# Reshaping a minibinder against a LuxR-like domain

The surface this binder covers is a stretch of β-strand flanked by helices, including those near both ends of the target chain. It mixes hydrophobic patches with polar side chains and exposed backbone. The target is a transcription factor LuxR-like autoinducer-binding domain-containing protein from Alphaproteobacteria, and the binder is an 86-residue design that meets it with two helices.

Target sequence: MGGQNDISTLLARLHAANPSGFAIALHIRFTSPRYLLQSYSKEWIDLYSRNGLVLQDPTVHWGFANTGTVRWSELRSQDEHGVMTLAAEHGKRFGVCVAIMEDGSRSIASFTRPDRELTDDEIAACEADLRNLHRLTQGVETFSPSVHATLKQMSIYLTHG

Starting binder: SPGDEELKARLKRELKRYMIEFYRLQADVSYYLSEHLLKMHEAGDDEEERERIRREYERKVRPIFREARRTERKARRVIERLRRRQ

Co-folded model of the target and the binder:
Amino acid sequence: MGGQNDISTLLARLHAANPSGFAIALHIRFTSPRYLLQSYSKEWIDLYSRNGLVLQDPTVHWGFANTGTVRWSELRSQDEHGVMTLAAEHGKRFGVCVAIMEDGSRSIASFTRPDRELTDDEIAACEADLRNLHRLTQGVETFSPSVHATLKQMSIYLTHG
Amino acid sequence: SPGDEELKARLKRELKRYMIEFYRLQADVSYYLSEHLLKMHEAGDDEEERERIRREYERKVRPIFREARRTERKARRVIERLRRRQ
Repeated sequence: MGGQNDISTLLARLHAANPSGFAIALHIRFTSPRYLLQSYSKEWIDLYSRNGLVLQDPTVHWGFANTGTVRWSELRSQDEHGVMTLAAEHGKRFGVCVAIMEDGSRSIASFTRPDRELTDDEIAACEADLRNLHRLTQGVETFSPSVHATLKQMSIYLTHG
Repeated sequence: SPGDEELKARLKRELKRYMIEFYRLQADVSYYLSEHLLKMHEAGDDEEERERIRREYERKVRPIFREARRTERKARRVIERLRRRQ
């Protein structure tokens, strides 16, 4: 009761604060999150997932290699496959990527706007919200344990041989 | 052997397609989940409305979970084939 209500309340605030939306990947094991929250349009989600853009997304690559925050504008020179260009065409012109590592678990999020860069205070709030969601979602999974175990095995074969 | 390496490469390409499919399925669930959580927040203490929202969410995600189970079976077969070639 309290945990789900806390997540719902935080999600409502995030919707209000991020008009172009967000994607929050929680408790990532190798390359797959155990839990995912997002407010992007169905059209964008379908386009992104149908074309496997996660594999070519500079914000995802940054989030796996770093912790902290980075504005999307600082990553555009790394957009070799045009994922961020395409996102901008769909109203995601500005954003921040946030990555944390807490208690041996990594979570990565992007928060986007159509109109201007996020301020330092807004970025700090995004990071705090990610940490809160990280803590609130320990032990939560999208799919069954067997599906997530299979995802982990797949990631291992595809990254380590 | 060159033939064995070519088969392993083909199996890894197939596995990559299944991983992308899982990312797609998870993205679809997350869309409905986020919609569900927001609706539950807006419903507050109205238990009749909350029950309706839960049923609607379950209806929307049920086929996605079925597809995830099918994809899991396919991926496991490829993993087993790769394991046998070690």

Every structure and every shift in binding described here is computed, not measured. Each variant is built on, and compared with, the best design so far: the baseline.

## 1. S30K+R76S

S30, on the binder's first helix, sits against target strand residues L36 and Q38 and hydrogen-bonds to Q38. R76, on the second helix, hydrogen-bonds to target T150.

The pair is predicted to be severely damaging, and no reliable bound arrangement emerges. Lysine may be too long to fit against the strand, though either change could be responsible.

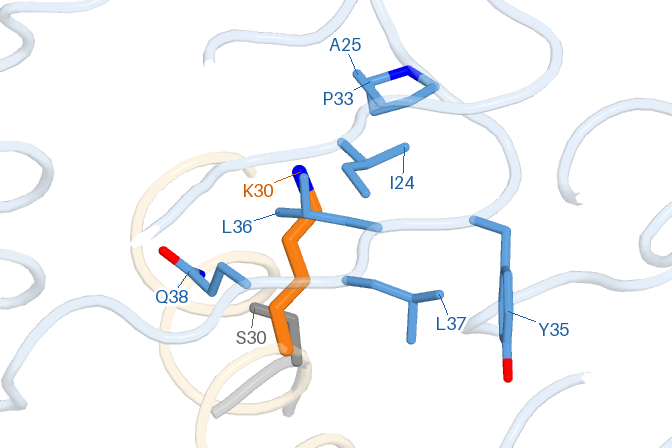
S30K laid onto the earlier pose, with the old side chain gray, the new one orange and target residues, including L36, L37 and Q38, blue. The close-ups each come from a single predicted structure, whose polar contacts are dashed; the text goes by what most predictions agree on, which may be fewer bonds.

## 2. F22L+D28E

Binder F22 rests on the target's hydrophobic V147, L151 and M154. Binder D28 forms a salt bridge with target K42 but lies near the like-charged D46.

The variant ties in silico, so the baseline stays. Leucine keeps V147 and L151 while losing M154, and glutamate preserves the salt bridge. Both retain the original chemistry, which may explain the tie.

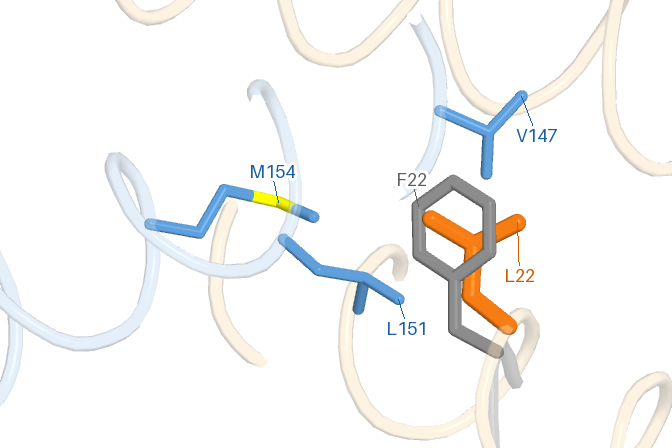
F22L beside target V147, L151 and M154.

## 3. I79T

On the binder's second helix, I79 leans against target Q153 and Y157.

The change is predicted to be tolerated, without a gain, and is not kept. Threonine touches the same residues and hydrogen-bonds to Q153, suggesting that this spot accepts polar and nonpolar side chains alike.

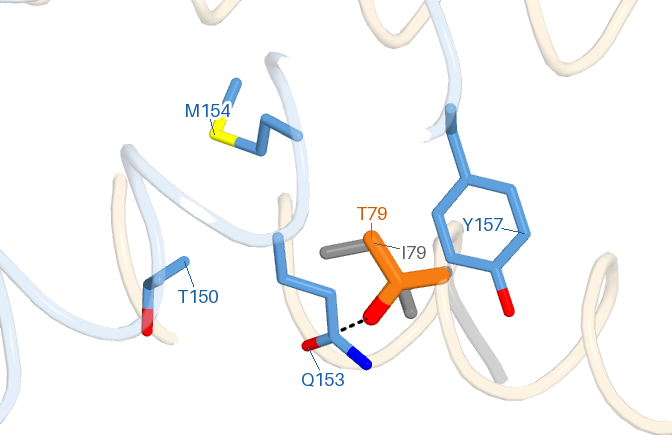
I79T with target T150, Q153, M154 and Y157.

## 4. Y18W+S30I

Binder Y18 only grazes target M154, while S30 hydrogen-bonds to target Q38.

This variant underperforms badly in silico and cannot be placed on the target with confidence. Isoleucine adds bulk and removes the hydroxyl, a plausible cause, although the tryptophan cannot be cleared.

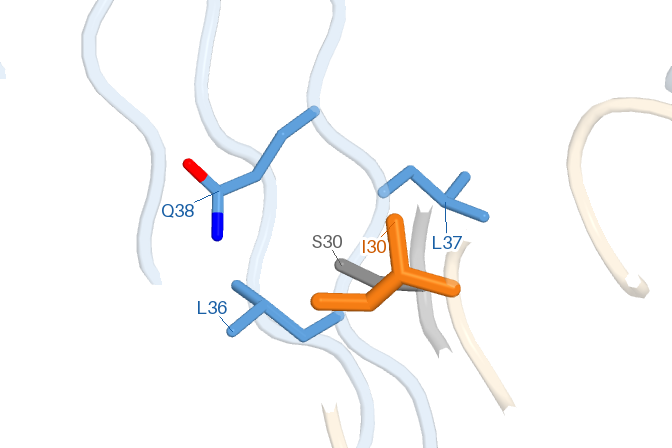
S30I against target L36, L37 and Q38.

## 5. S34T

One helical turn beyond S30, binder S34 hydrogen-bonds to the backbone of target Q38.

The change is predicted to be advantageous and enters the baseline. Threonine keeps that bond and also nestles against target F22, Q38 and S39. Its extra methyl group probably fills spare room while the hydroxyl continues its old job.

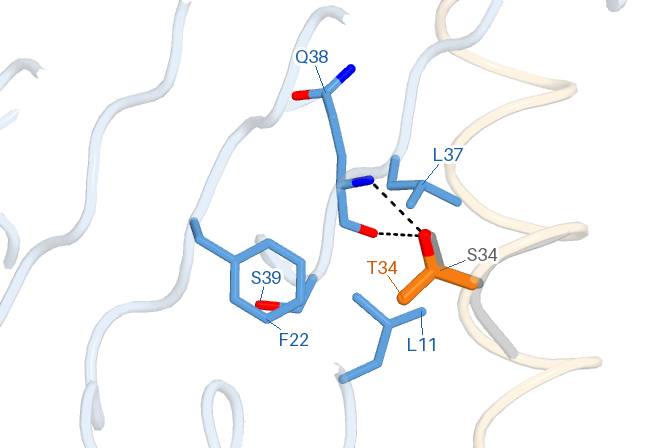
S34T among target L11, F22, L37, Q38 and S39.

## 6. S30M+L33Y

Binder S30 now touches target L36, L37 and Q38, and binder L33 lies on Y35 and L37 of the same strand.

Predicted binding falls sharply, leaving no trustworthy pose to inspect. Enlarging both side chains may crowd the strand, and methionine cannot replace serine's hydrogen bond.

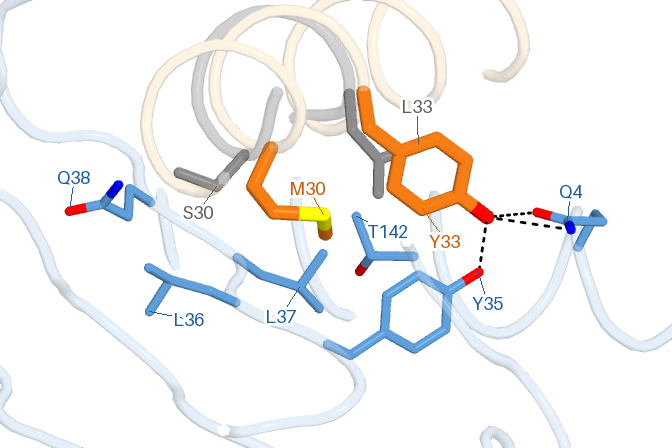
S30M+L33Y with target Y35 through Q38, Q4 and T142.

## 7. M19R+E72Q

Binder M19 contacts target M154 and L158. Binder E72 hydrogen-bonds to target S146 and touches V147 and T150.

The computed result is about level, and the baseline stands. The binder shifts, however: R19 hydrogen-bonds to the backbone of target G161, and Q72 meets target Y157. New contacts in the shifted pose may offset those lost.

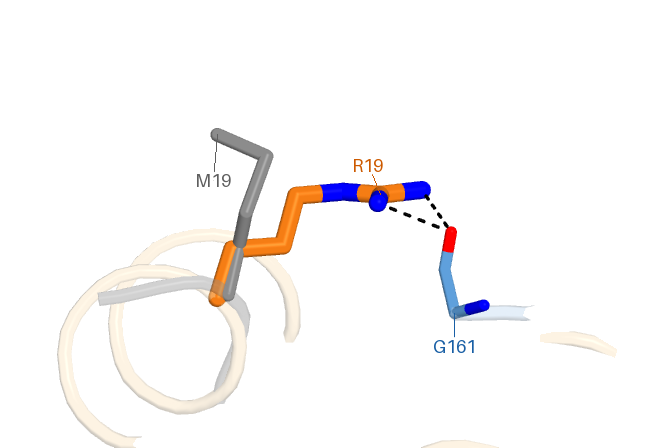
M19R near target G161, with the old binder laid onto the new pose.

## 8. A27G+E72D

Binder A27 brushes target L36, Q38, I45 and S49, while E72 bonds to S146 on the target's last helix.

Both changes together are predicted to be tolerated, but neither is carried forward. Glycine remains in marginal contact. Aspartate hydrogen-bonds to target S146 and T150, so a shorter acid appears able to serve here.

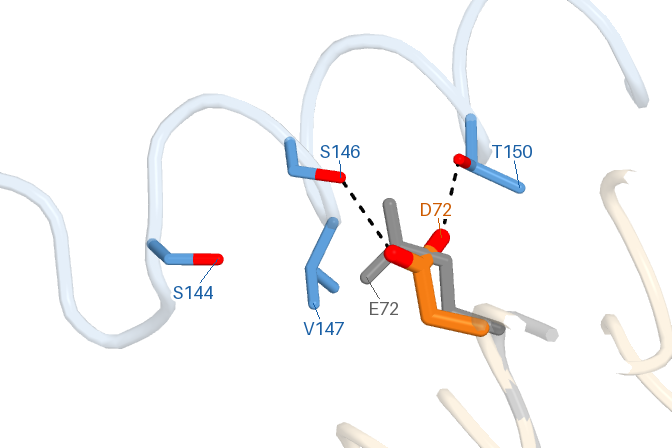
E72D beside target S144, S146, V147 and T150.

## 9. L15A+Y31E

Binder L15 touches target M154, and binder Y31 lies against target K42 and I45.

The variant underperforms in silico. A15 still reaches M154, and E31 gains a salt bridge to K42, but binder D28 loses its own bridge and binder Y32 loses contact with that lysine. The new acid may simply compete for an occupied partner, while both replacements offer less hydrophobic surface.

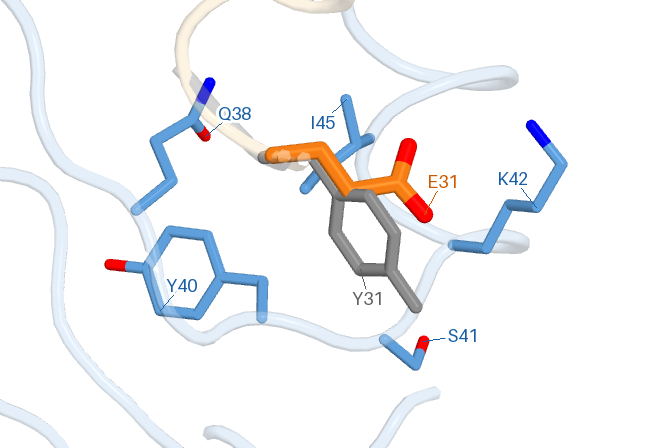
Y31E with target Q38, Y40, S41, K42 and I45.

## 10. K12R

Binder K12 sits against G161, the target's last residue.

The swap is neutral in silico and is set aside. Arginine keeps the same charge and the same contact, which probably explains why.

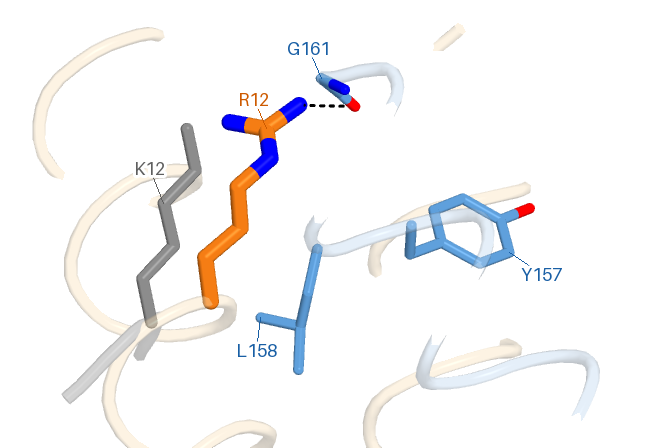
K12R near target Y157, L158 and G161.

## 11. F22L+R69E

Binder F22 covers target V147, L151 and M154. R69, on the binder's second helix, has no lasting contact with the target.

This pair outperforms the baseline in silico and replaces it. L22 holds V147 and L151, while E69 finds no steady partner. Binder Y23 now reaches target L151, and E72 gains a hydrogen bond to target T150. Those same gains accompany the tie in variant 2, so the contacts do not explain the improvement, and neither change can claim it alone.

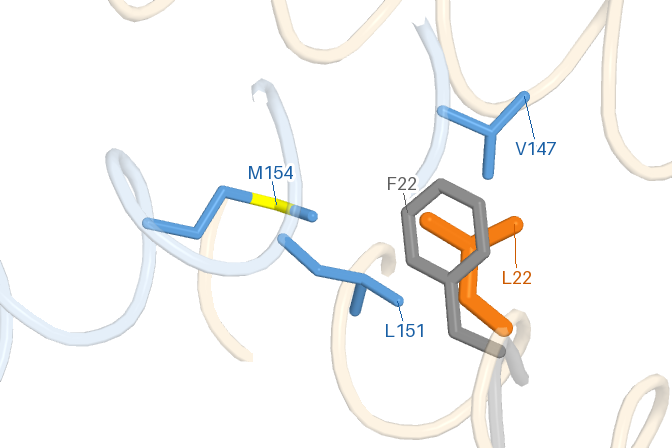
F22L against target V147, L151 and M154.

## 12. S30A+Y32A

Binder S30 supplies its hydrogen bond to target Q38, and binder Y32 rests on target K42.

The combination is predicted to be highly damaging. A30 still fits against the strand but lacks the bond, A32 lets go of K42, and binder Q26 loses its bond to target T142. Since small and large replacements all fare poorly, serine's hydroxyl likely matters, although S30 is never changed alone.

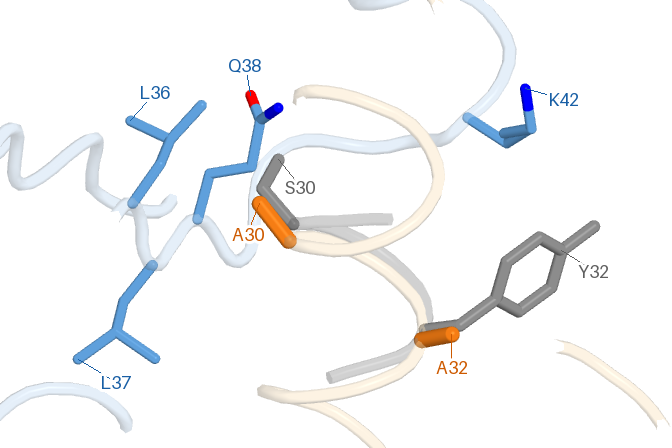
S30A+Y32A with target L36, L37, Q38 and K42.

## 13. L22V+R24W

Binder L22 contacts target V147 and L151, whereas R24 only skims target S49 and R50.

The variant roughly matches the baseline in silico and is not adopted. Valine keeps L151 and trades V147 for target F143. Tryptophan settles on S49 and R50 and hydrogen-bonds to the S49 backbone. These added contacts may be worth little, or the smaller valine may cancel them.

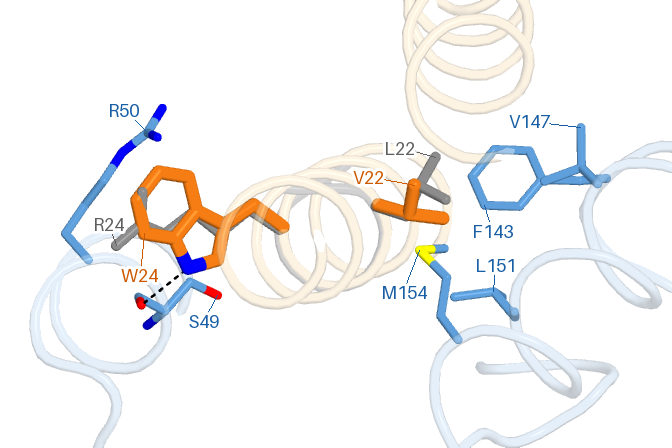
L22V+R24W with target residues including S49, R50, F143 and L151.

## 14. L37S+R83N

The binder's L37 touches Q4, S8 and L11 on the target's first helix. Binder R83 makes glancing contact with target Q153 and Y157.

These changes are predicted to be tolerated, leaving the baseline as it is. S37 retains only S8, while N83 hydrogen-bonds to Y157, possibly compensating for the lost packing.

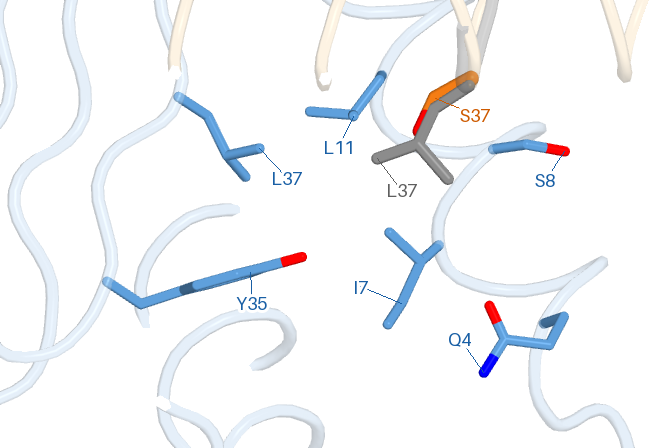
Binder L37S among target Q4, I7, S8, L11, Y35 and L37.

## 15. Y23M+L37Y

Binder Y23 hydrogen-bonds to target T31 and touches S32 and L151. Binder L37 lies on target Q4, S8 and L11.

The variant outperforms in silico and becomes the baseline. M23 merely grazes target V54. Y37 keeps leucine's partners, adds target I7 and L37, hydrogen-bonds to target Y35 and makes a backbone hydrogen bond with target S8. A tyrosine spanning the target's helix and strand is a plausible source of the gain, but its effect is not separated from Y23M.

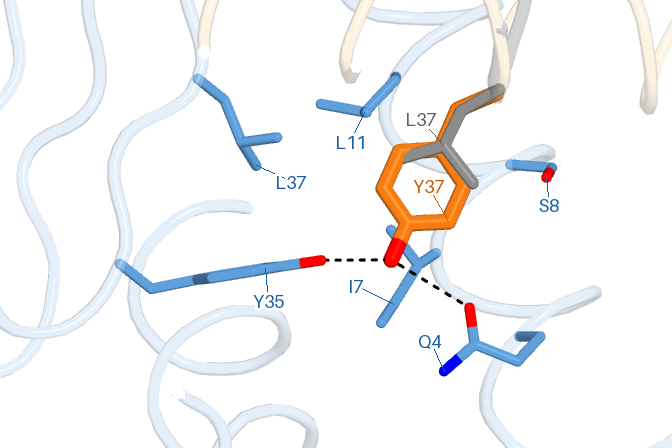
Binder L37Y among target Q4, I7, S8, L11, Y35 and L37.

## What this target wants

The best design carries F22L+Y23M+S34T+L37Y+R69E. It is predicted to bind far better than the start, with a confidently modelled interface.

Final binder: SPGDEELKARLKRELKRYMIELMRLQADVSYYLTEHYLKMHEAGDDEEERERIRREYERKVRPIFREAERTERKARRVIERLRRRQ

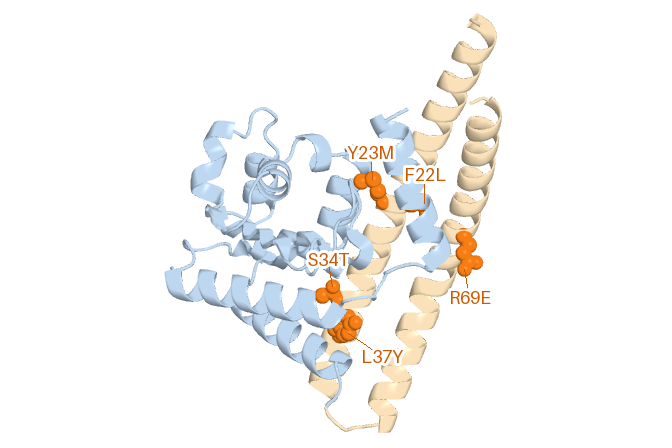
The final complex, with the target pale blue, the binder pale orange and side chains that differ from the start as orange spheres.

The predictions favor small hydroxyl-bearing residues facing target Q38: serine at binder position 30 and threonine at 34, the only improvement traced to a single change. Tyrosine at 37 appears to suit the junction of helix and strand, though serine there is tolerated alongside R83N.

Against the target's last helix, the favored design places hydrophobic residues at binder positions 15, 19 and 22 and an acid at 72. There is latitude here, since variants altering 12, 19, 22, 72 or 79 hold level. Around target K42, it keeps binder D28, Y31 and Y32.

The cautions all come from paired changes. The predictions discourage adding a competing acid at binder position 31 while trimming 15 and, above all, replacing S30 with a side chain that lacks its hydroxyl.